# A nanobody against a DUF4148 domain-containing protein

The target, a DUF4148 domain-containing protein from Burkholderiales: MGVGVAHAQGVATPGVDQRQINQERRIEQGVASGQLTPREAARMQRQQNRVAAAEADAKADGRVTATERARLHAMQDRNSRRIHRQKHDRQRVR

The starting nanobody: QVQLQESGGGLVQAGDSLRLSCTTSGSTFSDFLMGWFRQAPGEEREFGASILSDGITYYADSVKGRFTISRDNAKNTVYLQMNSLKAEDTAVYYCAANVLRRGGRFGLRFYWGQGTQVTVSS

Co-folded model of the target and the binder:
């Protein structure tokens, strides 16, 4: 084993983690301002939970592969576009 | 769990004022994003107003300038002062509490009251 810190860094996904936080803040602001309906926010929370579950699965064997990182990134890209569309829809309040 | 109880609804005339209250049962009211939504017959429930834990407020355009949301954390209560009421304000008004979490846990939850009827006659 490399140093225990290096192995822990080998399973770390700090970019994915920061993106999850950023997108959650965007959802929270959308709820507060009325840009997102409760129904829309619930759907986005489910999508965020799917990323969290996929991240946990990827980390379960003690490392995260390049393929797994790419999948997490793609899921987050789709979620980011969904959040943007819903918050900037001309019908912001239902 | 969080339970919400609205009060203060009733029948009023156009131009009148009315104050709604919503009391929460729960341990962390001061951390909640509180809001008022309304639902007219045959319509979807729509955003009216919200107030964050730090006191920042948001309003739907249709009520801005006429409605004021406020909170009293000591009483676990959020208020909606409704002035210059119009017939189109007729709806069931629902209190909402939203838990917003940070620090790596996203736990957005919506809690709803049973609703209170506001009827504005012309």
């Amino acid at each position: 084993m490399g140093v225990g810190v290096a192995h822990a860094q080998g399973v770390a996904t700090p970019g994915v983690d920061q993106r999850q936080i950023n997108q959650e803040r965007r959802i929270e602001q959308g709820v507060a301002s009325g840009q997102l309906t409760p129904r829309e926010a619930a759907r986005m929370q489910r999508q965020q939970n799917r990323v969290a579950a996929a991240e946990a699965d990827a980390k379960a064997d003690g490392r995260v592969t390049a393929t797994e990182r790419a999948r997490l990134h793609a899921m987050q890209d789709r979620n980011s576009r969904r959040i943007h569309r819903q918050k900037h829809d001309r019908q912001r309040v239902r | 769990q969080v339970q919400l109880q609205e009060s203060g609804g009733g029948l009023v005339q156009a131009g009148d004022s009315l104050r709604l209250s919503c009391t929460t049962s729960g341990s962390t009211f001061s951390d909640f994003l509180m809001g008022w939504f309304r639902q007219a017959p045959g319509e979807e429930r729509e955003f009216g107003a919200s107030i964050l834990s730090d006191g920042i407020t948001y309003y739907a355009d249709s009520v801005k300038g006429r409605f004021t949301i406020s909170r009293d954390n000591a009483k676990n209560t959020v208020y909606l002062q409704m002035n210059s009421l119009k017939a189109e304000d007729t709806a069931v008004y629902y209190c909402a509490a939203n838990v917003l979490r940070r620090g790596g846990r996203f736990g957005l939850r919506f809690y709803w009251g049973q609703g209170t009827q506001v009827t504005v006659s012309s």

The site is mostly helical. At its centre, target Val31 and Ala32 offer a small nonpolar patch, which runs through target Ser33 and Gly34 toward target Pro38 and Ala41. Target Glu24, Arg25 and Glu28 form a charged edge.

The nanobody initially covers target Ala32 with Leu33 from CDR1 and Ser50, Leu52 and Tyr58 from CDR2. Framework residues Phe37 and Trp112 meet target Pro38, while CDR3 reaches from the charged edge to target Gln45.

Target residues are always labelled as such; all others are the nanobody's. Numbering is sequential along each chain and follows no antibody scheme. Every structure and outcome here is a computational prediction, and none comes from an experiment. Each candidate is made from, and compared with, the parent sequence, meaning the best design so far.

1. With valine in place of Ser50, lysine in place of Tyr58 and methionine in place of Leu100, predicted affinity goes down sharply. In the parent, Ser50 hydrogen-bonds to the backbone of target Ala32, Tyr58 covers target Ala32 and Ser33, and Leu100 rests on target Glu28. Valine has no hydroxyl to make that bond, but the candidate cannot be placed reliably, so the cause is uncertain.

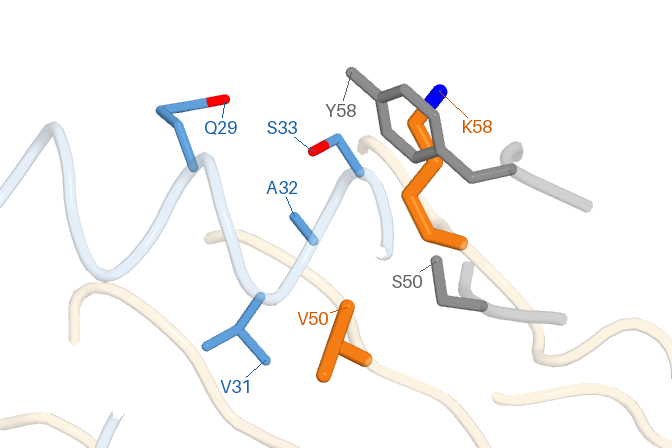
Lysine in place of Tyr58 and valine in place of Ser50, with old side chains gray, new ones orange, and target Gln29, Val31, Ala32 and Ser33 blue. These views use one predicted model apiece and draw its polar contacts as dashes; the description keeps to bonds found in a majority of the models.

2. Putting valine in place of Leu33, serine in place of Tyr58 and histidine in place of Phe106 greatly destabilizes the modelled complex. No dependable pose emerges. The parent's Leu33 touches target Val31 and Ala32, and Phe106 lies among target Glu24, Ile27, Gln45 and Gln48. All three swaps remove nonpolar surface, which may explain the loss.

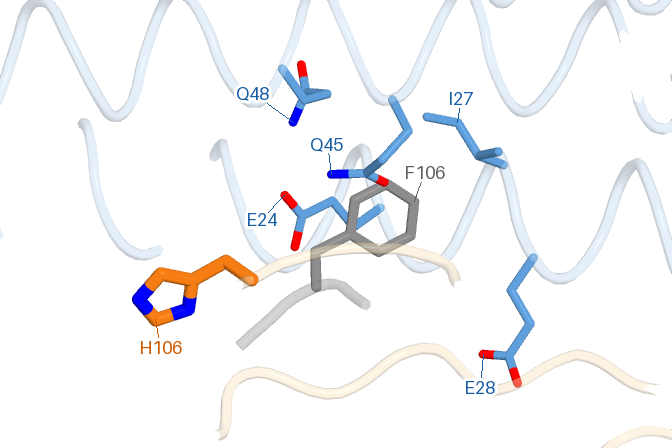
Histidine in place of Phe106, with target Glu24, Ile27, Gln45 and Gln48.

3. The candidate with threonine in place of Ile56 and phenylalanine in place of Leu100 outperforms the parent in predicted binding. Position 56 has no stable contact before or after. Phe100 keeps leucine's contact with target Glu28 and also reaches target Val31, making the larger ring the likelier contributor. Meanwhile, Arg101 gains a salt bridge to target Glu28, and Phe106 leaves target Gln48. Both swaps carry forward.

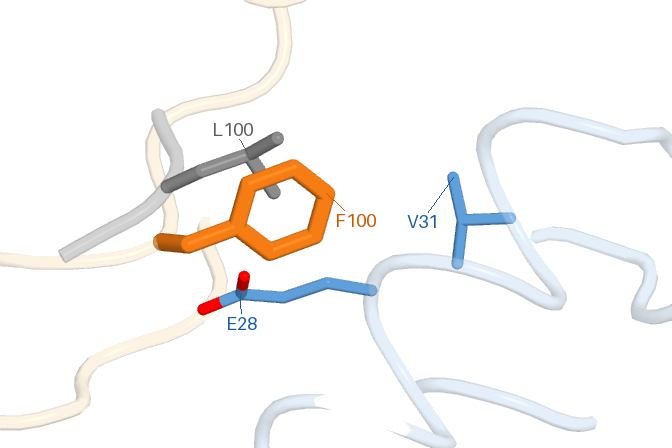
Phenylalanine in place of Leu100, with target Glu28 and Val31.

4. Phenylalanine in place of Leu52 and serine in place of Leu108 make for a much worse predicted binder. In the parent, Leu52 meets target Ala32, while Leu108 rests on target Ala41 and hydrogen-bonds through its backbone to target Gln45. Serine could keep that bond but would offer little nonpolar cover. Without a trustworthy pose, crowding by the new ring also remains possible.

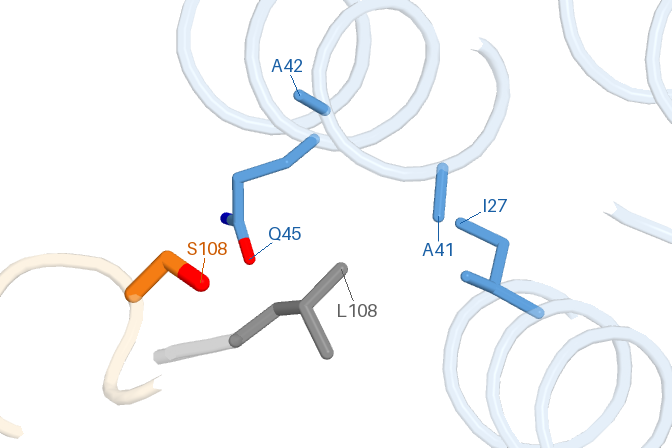
Serine in place of Leu108, overlaid on the parent's pose, with target Ile27, Ala41, Ala42 and Gln45.

5. Asparagine in place of Phe100, lysine in place of Phe106 and valine in place of Phe110 give a binder expected to be far inferior to the parent. Three rings disappear at once, having together covered target Ile27, Val31, Pro38 and Ala41. Polar or smaller side chains probably cannot replace that surface, and no convincing arrangement is found.

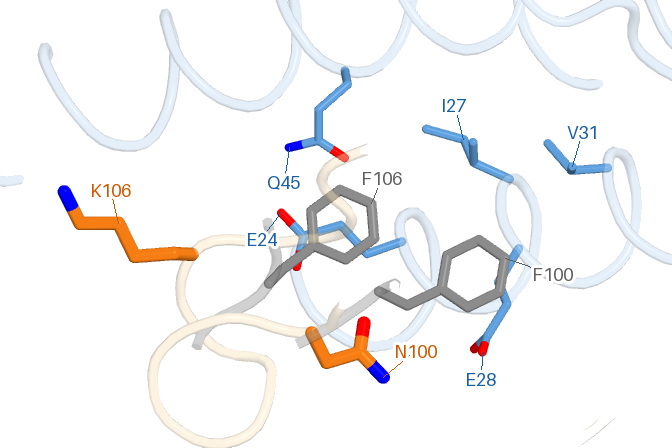
Lysine in place of Phe106 and asparagine in place of Phe100, with target Glu24, Ile27, Glu28, Val31 and Gln45.

6. With asparagine in place of Gly107 and aspartate in place of Leu108, predicted binding is reduced. The nanobody shifts: position 108 leaves target Ala41 and Gln45 to lie against target Arg39, bonding backbone to backbone, and Asn107 grazes target Pro38. Phe100 loses target Val31, Phe106 loses target Glu24, and Arg101's salt bridge breaks. New CDR2 contacts apparently fail to compensate.

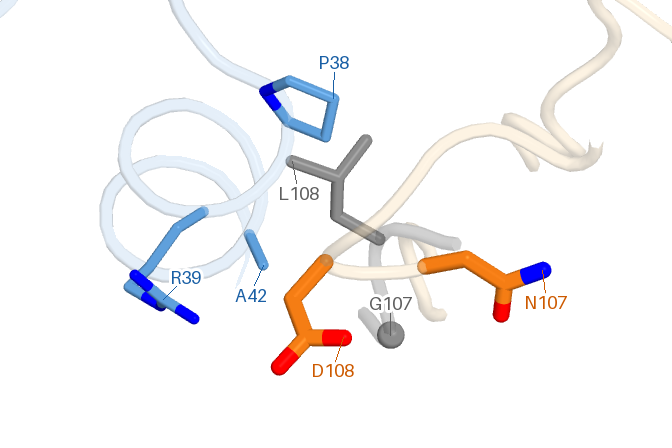
Aspartate in place of Leu108 and asparagine in place of Gly107, with the parent overlaid on the new pose beside target Pro38, Arg39 and Ala42.

7. With threonine in place of Gly107 and tyrosine in place of Phe110, predicted affinity goes up. Position 107 still only brushes target Gln45, and Tyr110 keeps target Val31 and Pro38 but gives up target Ala41. Arg102 settles against target Glu24 and the like-charged target Arg25, while Leu52's packing and Arg101's salt bridge lapse. These mixed changes do not clearly explain the gain, though replacing glycine may stiffen the loop. Both swaps carry forward.

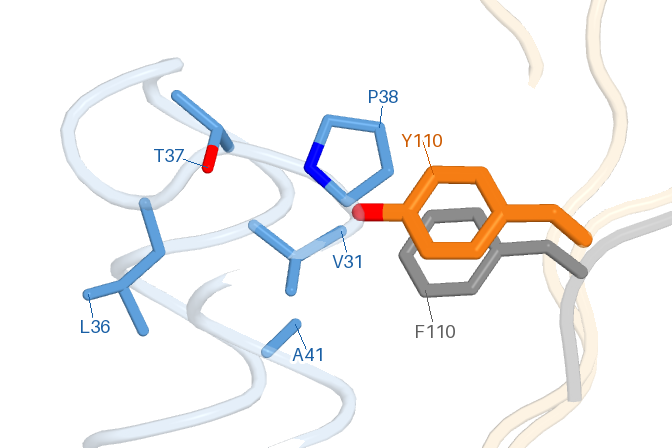
Tyrosine in place of Phe110, with target Val31, Pro38 and Ala41.

8. Putting threonine in place of Tyr58, threonine in place of Arg105 and lysine in place of Leu108 strongly destabilizes the computed complex. Its geometry is left unresolved. Arg105 only skims target Asn49 in the parent, so suspicion falls on removing the ring over target Ala32 and bringing a charge toward target Ala41.

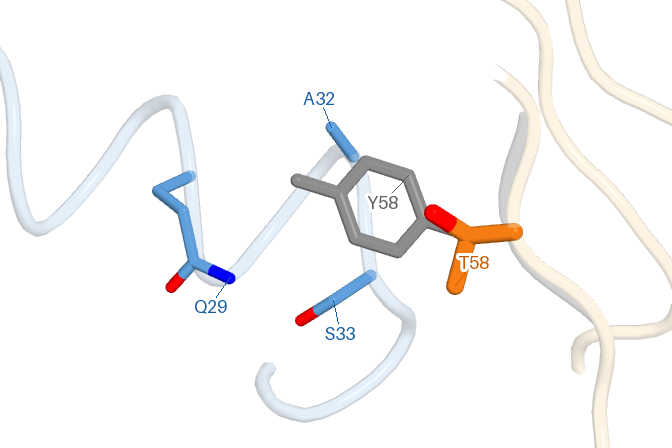
Threonine in place of Tyr58, overlaid on the parent's pose, with target Gln29, Ala32 and Ser33.

9. The candidate with asparagine in place of Gly104 and tyrosine in place of Phe106 matches the parent in predicted binding. Position 104 stays peripheral. Tyr106 adds hydrogen bonds to target Glu28 and the backbone of target Glu24, but loses target Ile27. Arg102 trades its packing for a salt bridge to target Glu24. New polar bonds must repay the cost of displacing water, which may be why nothing is gained. Neither swap is kept.

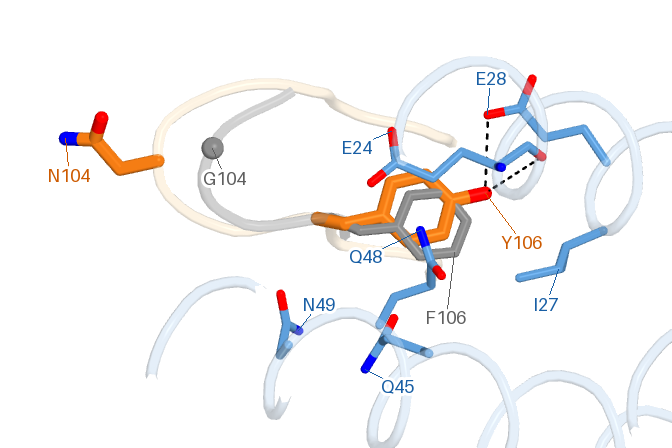
Tyrosine in place of Phe106 and asparagine in place of Gly104, with target Glu24, Ile27, Glu28 and Asn49.

10. Lysine in place of Tyr58 and lysine in place of Arg102 make for a far worse predicted binder. The parent's Arg102 lies along the charged edge and forms a salt bridge with target Glu28. Lysine keeps that charge without arginine's flat end, and at position 58 it replaces the ring covering target Ala32 and Ser33. Either could matter, and there is no reliable pose to inspect.

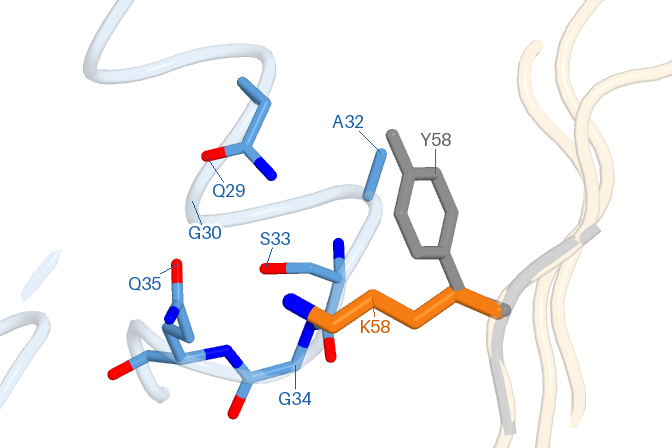
Lysine in place of Tyr58, overlaid on the parent's pose, with target Gln29, Ala32, Ser33 and Gly34.

11. Tryptophan in place of Leu33 and tyrosine in place of Asn98 leave expected binding on par with the parent. Trp33 keeps target Ala32 and exchanges target Val31 for target Glu28. Tyr98 covers target Val31, which asparagine hardly reaches. Glu44 gains a salt bridge to target Arg39, but Arg102 and Gly103 lose contacts along the charged edge. The changes seem to cancel, and the parent stays.

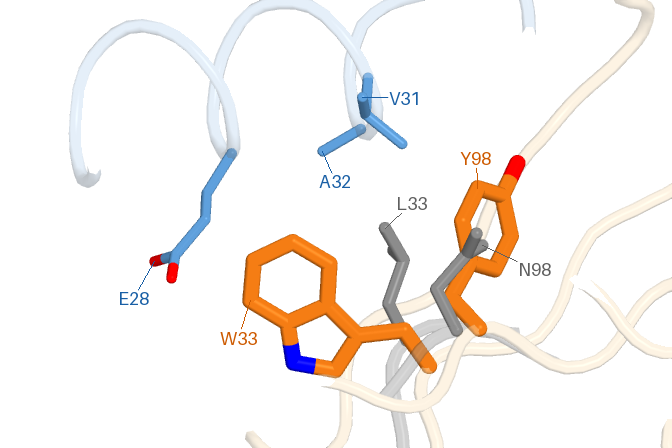
Tryptophan in place of Leu33 and tyrosine in place of Asn98, with target Glu28, Val31 and Ala32.

12. With asparagine in place of Tyr58 and isoleucine in place of Phe100, modelled binding is reduced. Asn58 still meets target Ala32 and Ser33, though with a smaller side chain. Ile100 keeps target Glu28 but misses target Val31, as the original leucine does, and Arg102 loses its packing. This fits the idea that position 100 benefits from a ring's reach.

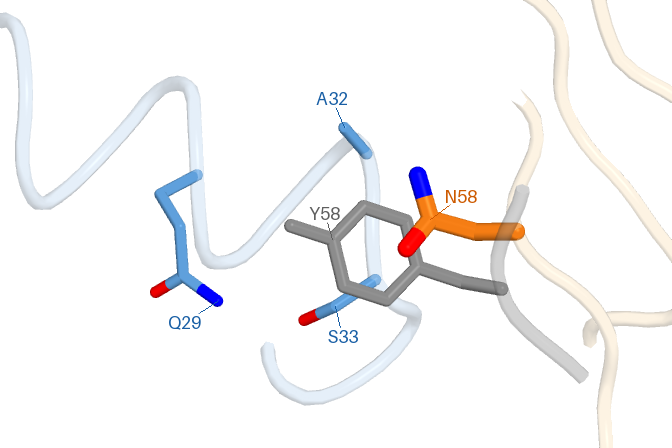
Asparagine in place of Tyr58, with target Gln29, Ala32 and Ser33.

13. With leucine in place of Phe106 and methionine in place of Tyr110, predicted affinity drops steeply. Leu106 retains target Glu24, Ile27 and Gln45 but loses target Gln48 and a backbone hydrogen bond to target Asn49. Positions 110 and 100 both lose target Val31, and Phe37 leaves target Pro38. Both replacements are hydrophobic, so ring size or shape probably matters at one or both positions.

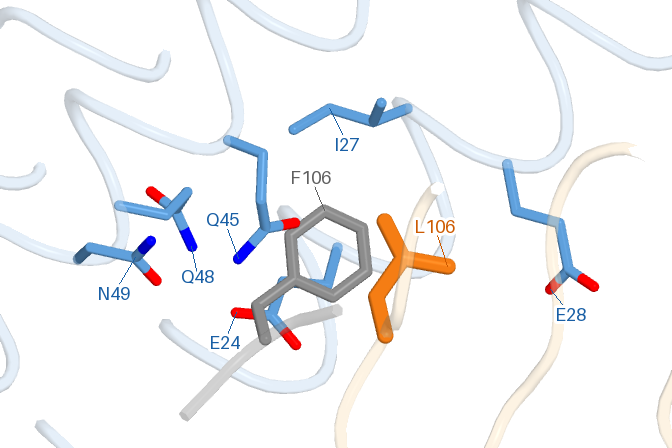
Leucine in place of Phe106, with target Glu24, Ile27, Gln45, Gln48 and Asn49.

14. Putting tyrosine in place of Leu52, isoleucine in place of Asn98 and leucine in place of Val99 stabilizes the predicted complex. Where leucine only grazes target Ala32, Tyr52 lies against it and hydrogen-bonds to target Glu28. Ile98 gives target Val31 a nonpolar partner, while position 99 still has no lasting contact. Arg101 regains its salt bridge to target Glu28, and Arg102 withdraws from target Glu24 and Arg25, perhaps easing repulsion from the latter. Leu33 loses target Val31. The credit cannot be divided, and all three swaps carry forward.

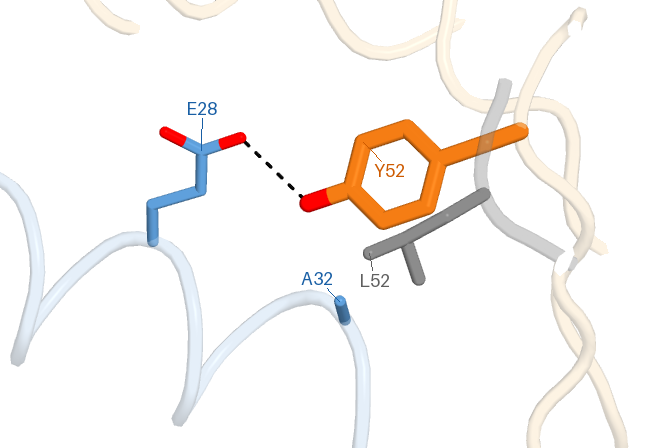
Tyrosine in place of Leu52, with target Glu28 and Ala32.

15. The candidate with tyrosine in place of Arg105 and valine in place of Thr107 parallels the parent in computed binding. Position 105 has no persistent contact either way, and position 107 gives up only a faint touch on target Gln45. The interface hardly changes, and neither swap is kept.

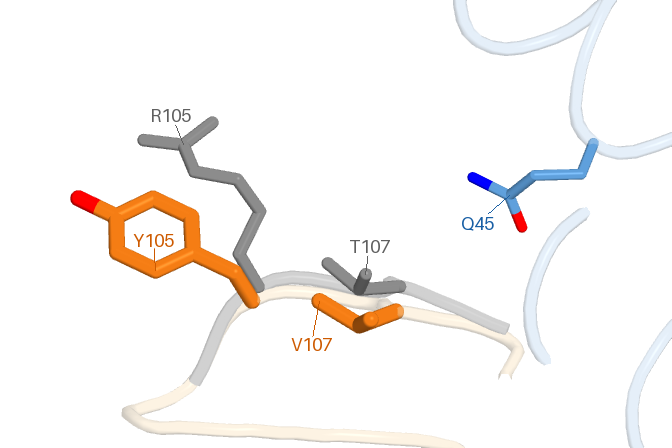
Valine in place of Thr107 and tyrosine in place of Arg105, with target Gln45.

16. Asparagine in place of Thr28 and valine in place of Thr107 make for an essentially unchanged predicted binder. Position 28 stays out of the interface, and Val107 brushes target Gln45 as threonine does. Leu108's backbone bond to target Gln45 disappears at no evident cost. Threonine's hydroxyl at position 107 again seems dispensable, but the parent is retained.

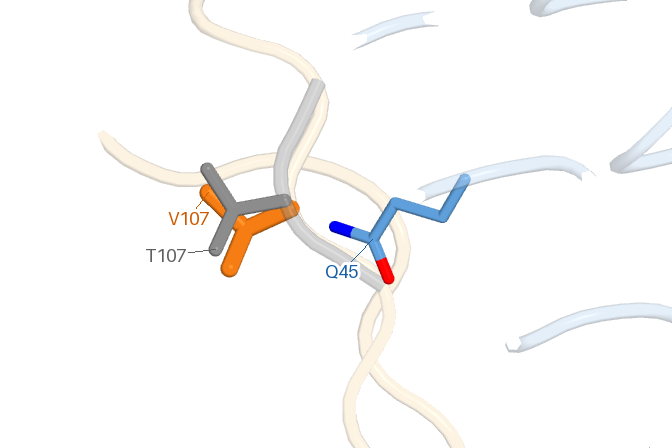
Valine in place of Thr107, with target Gln45.

17. Isoleucine in place of Leu33, leucine in place of Ile98 and lysine in place of Leu108 leave expected binding far inferior to the parent's. The first two swaps reshape side chains touching target Ala32 and Val31, respectively. The third puts a charge where leucine covers target Ala41. That is the largest chemical change and a plausible cause, although no credible pose is available to check it.

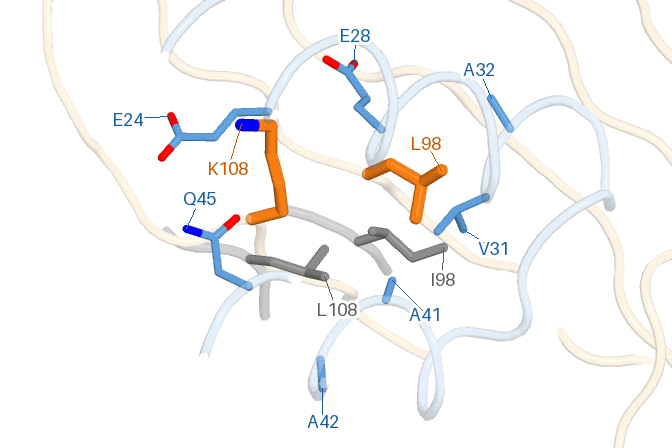
Lysine in place of Leu108 and leucine in place of Ile98, with target Val31, Ala32, Ala41 and Gln45.

18. With arginine in place of Leu33 and serine in place of Tyr52, predicted binding is maintained. Arg33 still touches target Ala32, perhaps through its nonpolar stem. Ser52 loses both that target residue and the hydrogen bond to target Glu28. The contacts do not explain this tolerance: either Tyr52 is dispensable or arginine compensates. Neither swap is adopted.

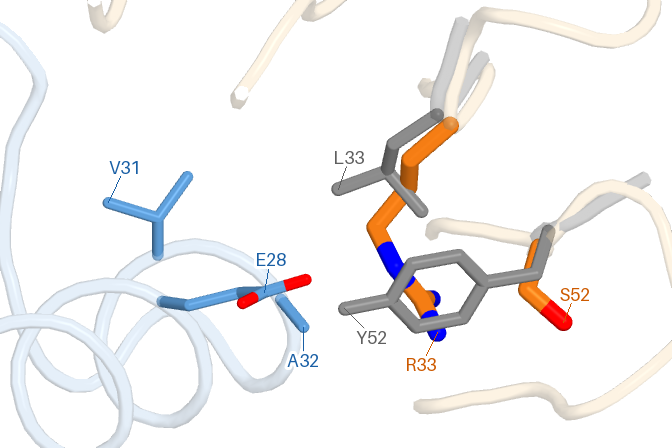
Arginine in place of Leu33 and serine in place of Tyr52, with target Glu28, Val31 and Ala32.

19. With valine in place of Leu33, alanine in place of Tyr58 and serine in place of Leu108, predicted affinity falls heavily. Val33 scarcely reaches target Ala32, and Ala58 holds no contact. Ser108 adds a hydrogen bond to target Gln45 but gives up target Ala41. The nanobody shifts, taking Phe37 and Trp112 off target Pro38. The added bond apparently cannot replace so much packing.

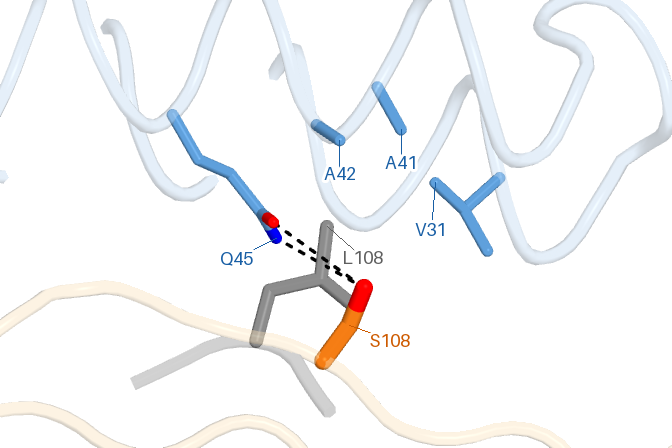
Serine in place of Leu108, with target Val31, Ala41, Ala42 and Gln45.

Candidate 14 is the best design overall, with a confidently modelled interface and far better predicted binding than the start. It carries Tyr52, Thr56, Ile98, Leu99, Phe100, Thr107 and Tyr110.

Its sequence: QVQLQESGGGLVQAGDSLRLSCTTSGSTFSDFLMGWFRQAPGEEREFGASIYSDGTTYYADSVKGRFTISRDNAKNTVYLQMNSLKAEDTAVYYCAAILFRRGGRFTLRYYWGQGTQVTVSS

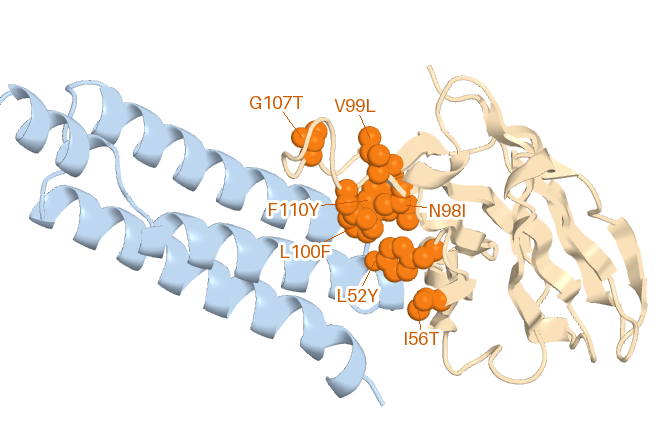
The whole final complex, with the target pale blue, the nanobody pale orange, and side chains that differ from the start as orange spheres.

The predictions favor broad aromatic and nonpolar cover over the target's small exposed side chains. Because every candidate combines swaps, the preference at each position is an inference. Rings are favored at Tyr58 over target Ala32 and Ser33, at Phe100 over target Glu28 and Val31, at position 106 between target Glu24 and Gln45, and at position 110 across target Val31 and Pro38. Phenylalanine or tyrosine suits the last two. Leucine is favored at position 108 against target Ala41, and Ile98 fits against target Val31. Phe37, Phe47, Ser50, Arg101 and Trp112 complete the interface, although none is tested alone.

Positions 33 and 52 can accept quite different side chains in some combinations, as can the peripheral positions 28, 104 and 105, and position 107 takes threonine or valine. Polar partners suit target Glu28, but extra hydrogen bonds do not reliably improve predicted binding. Avoid replacing the rings at 58, 100, 106 and 110 with smaller or charged side chains, or making position 108 polar: every candidate that does so is predicted to bind worse.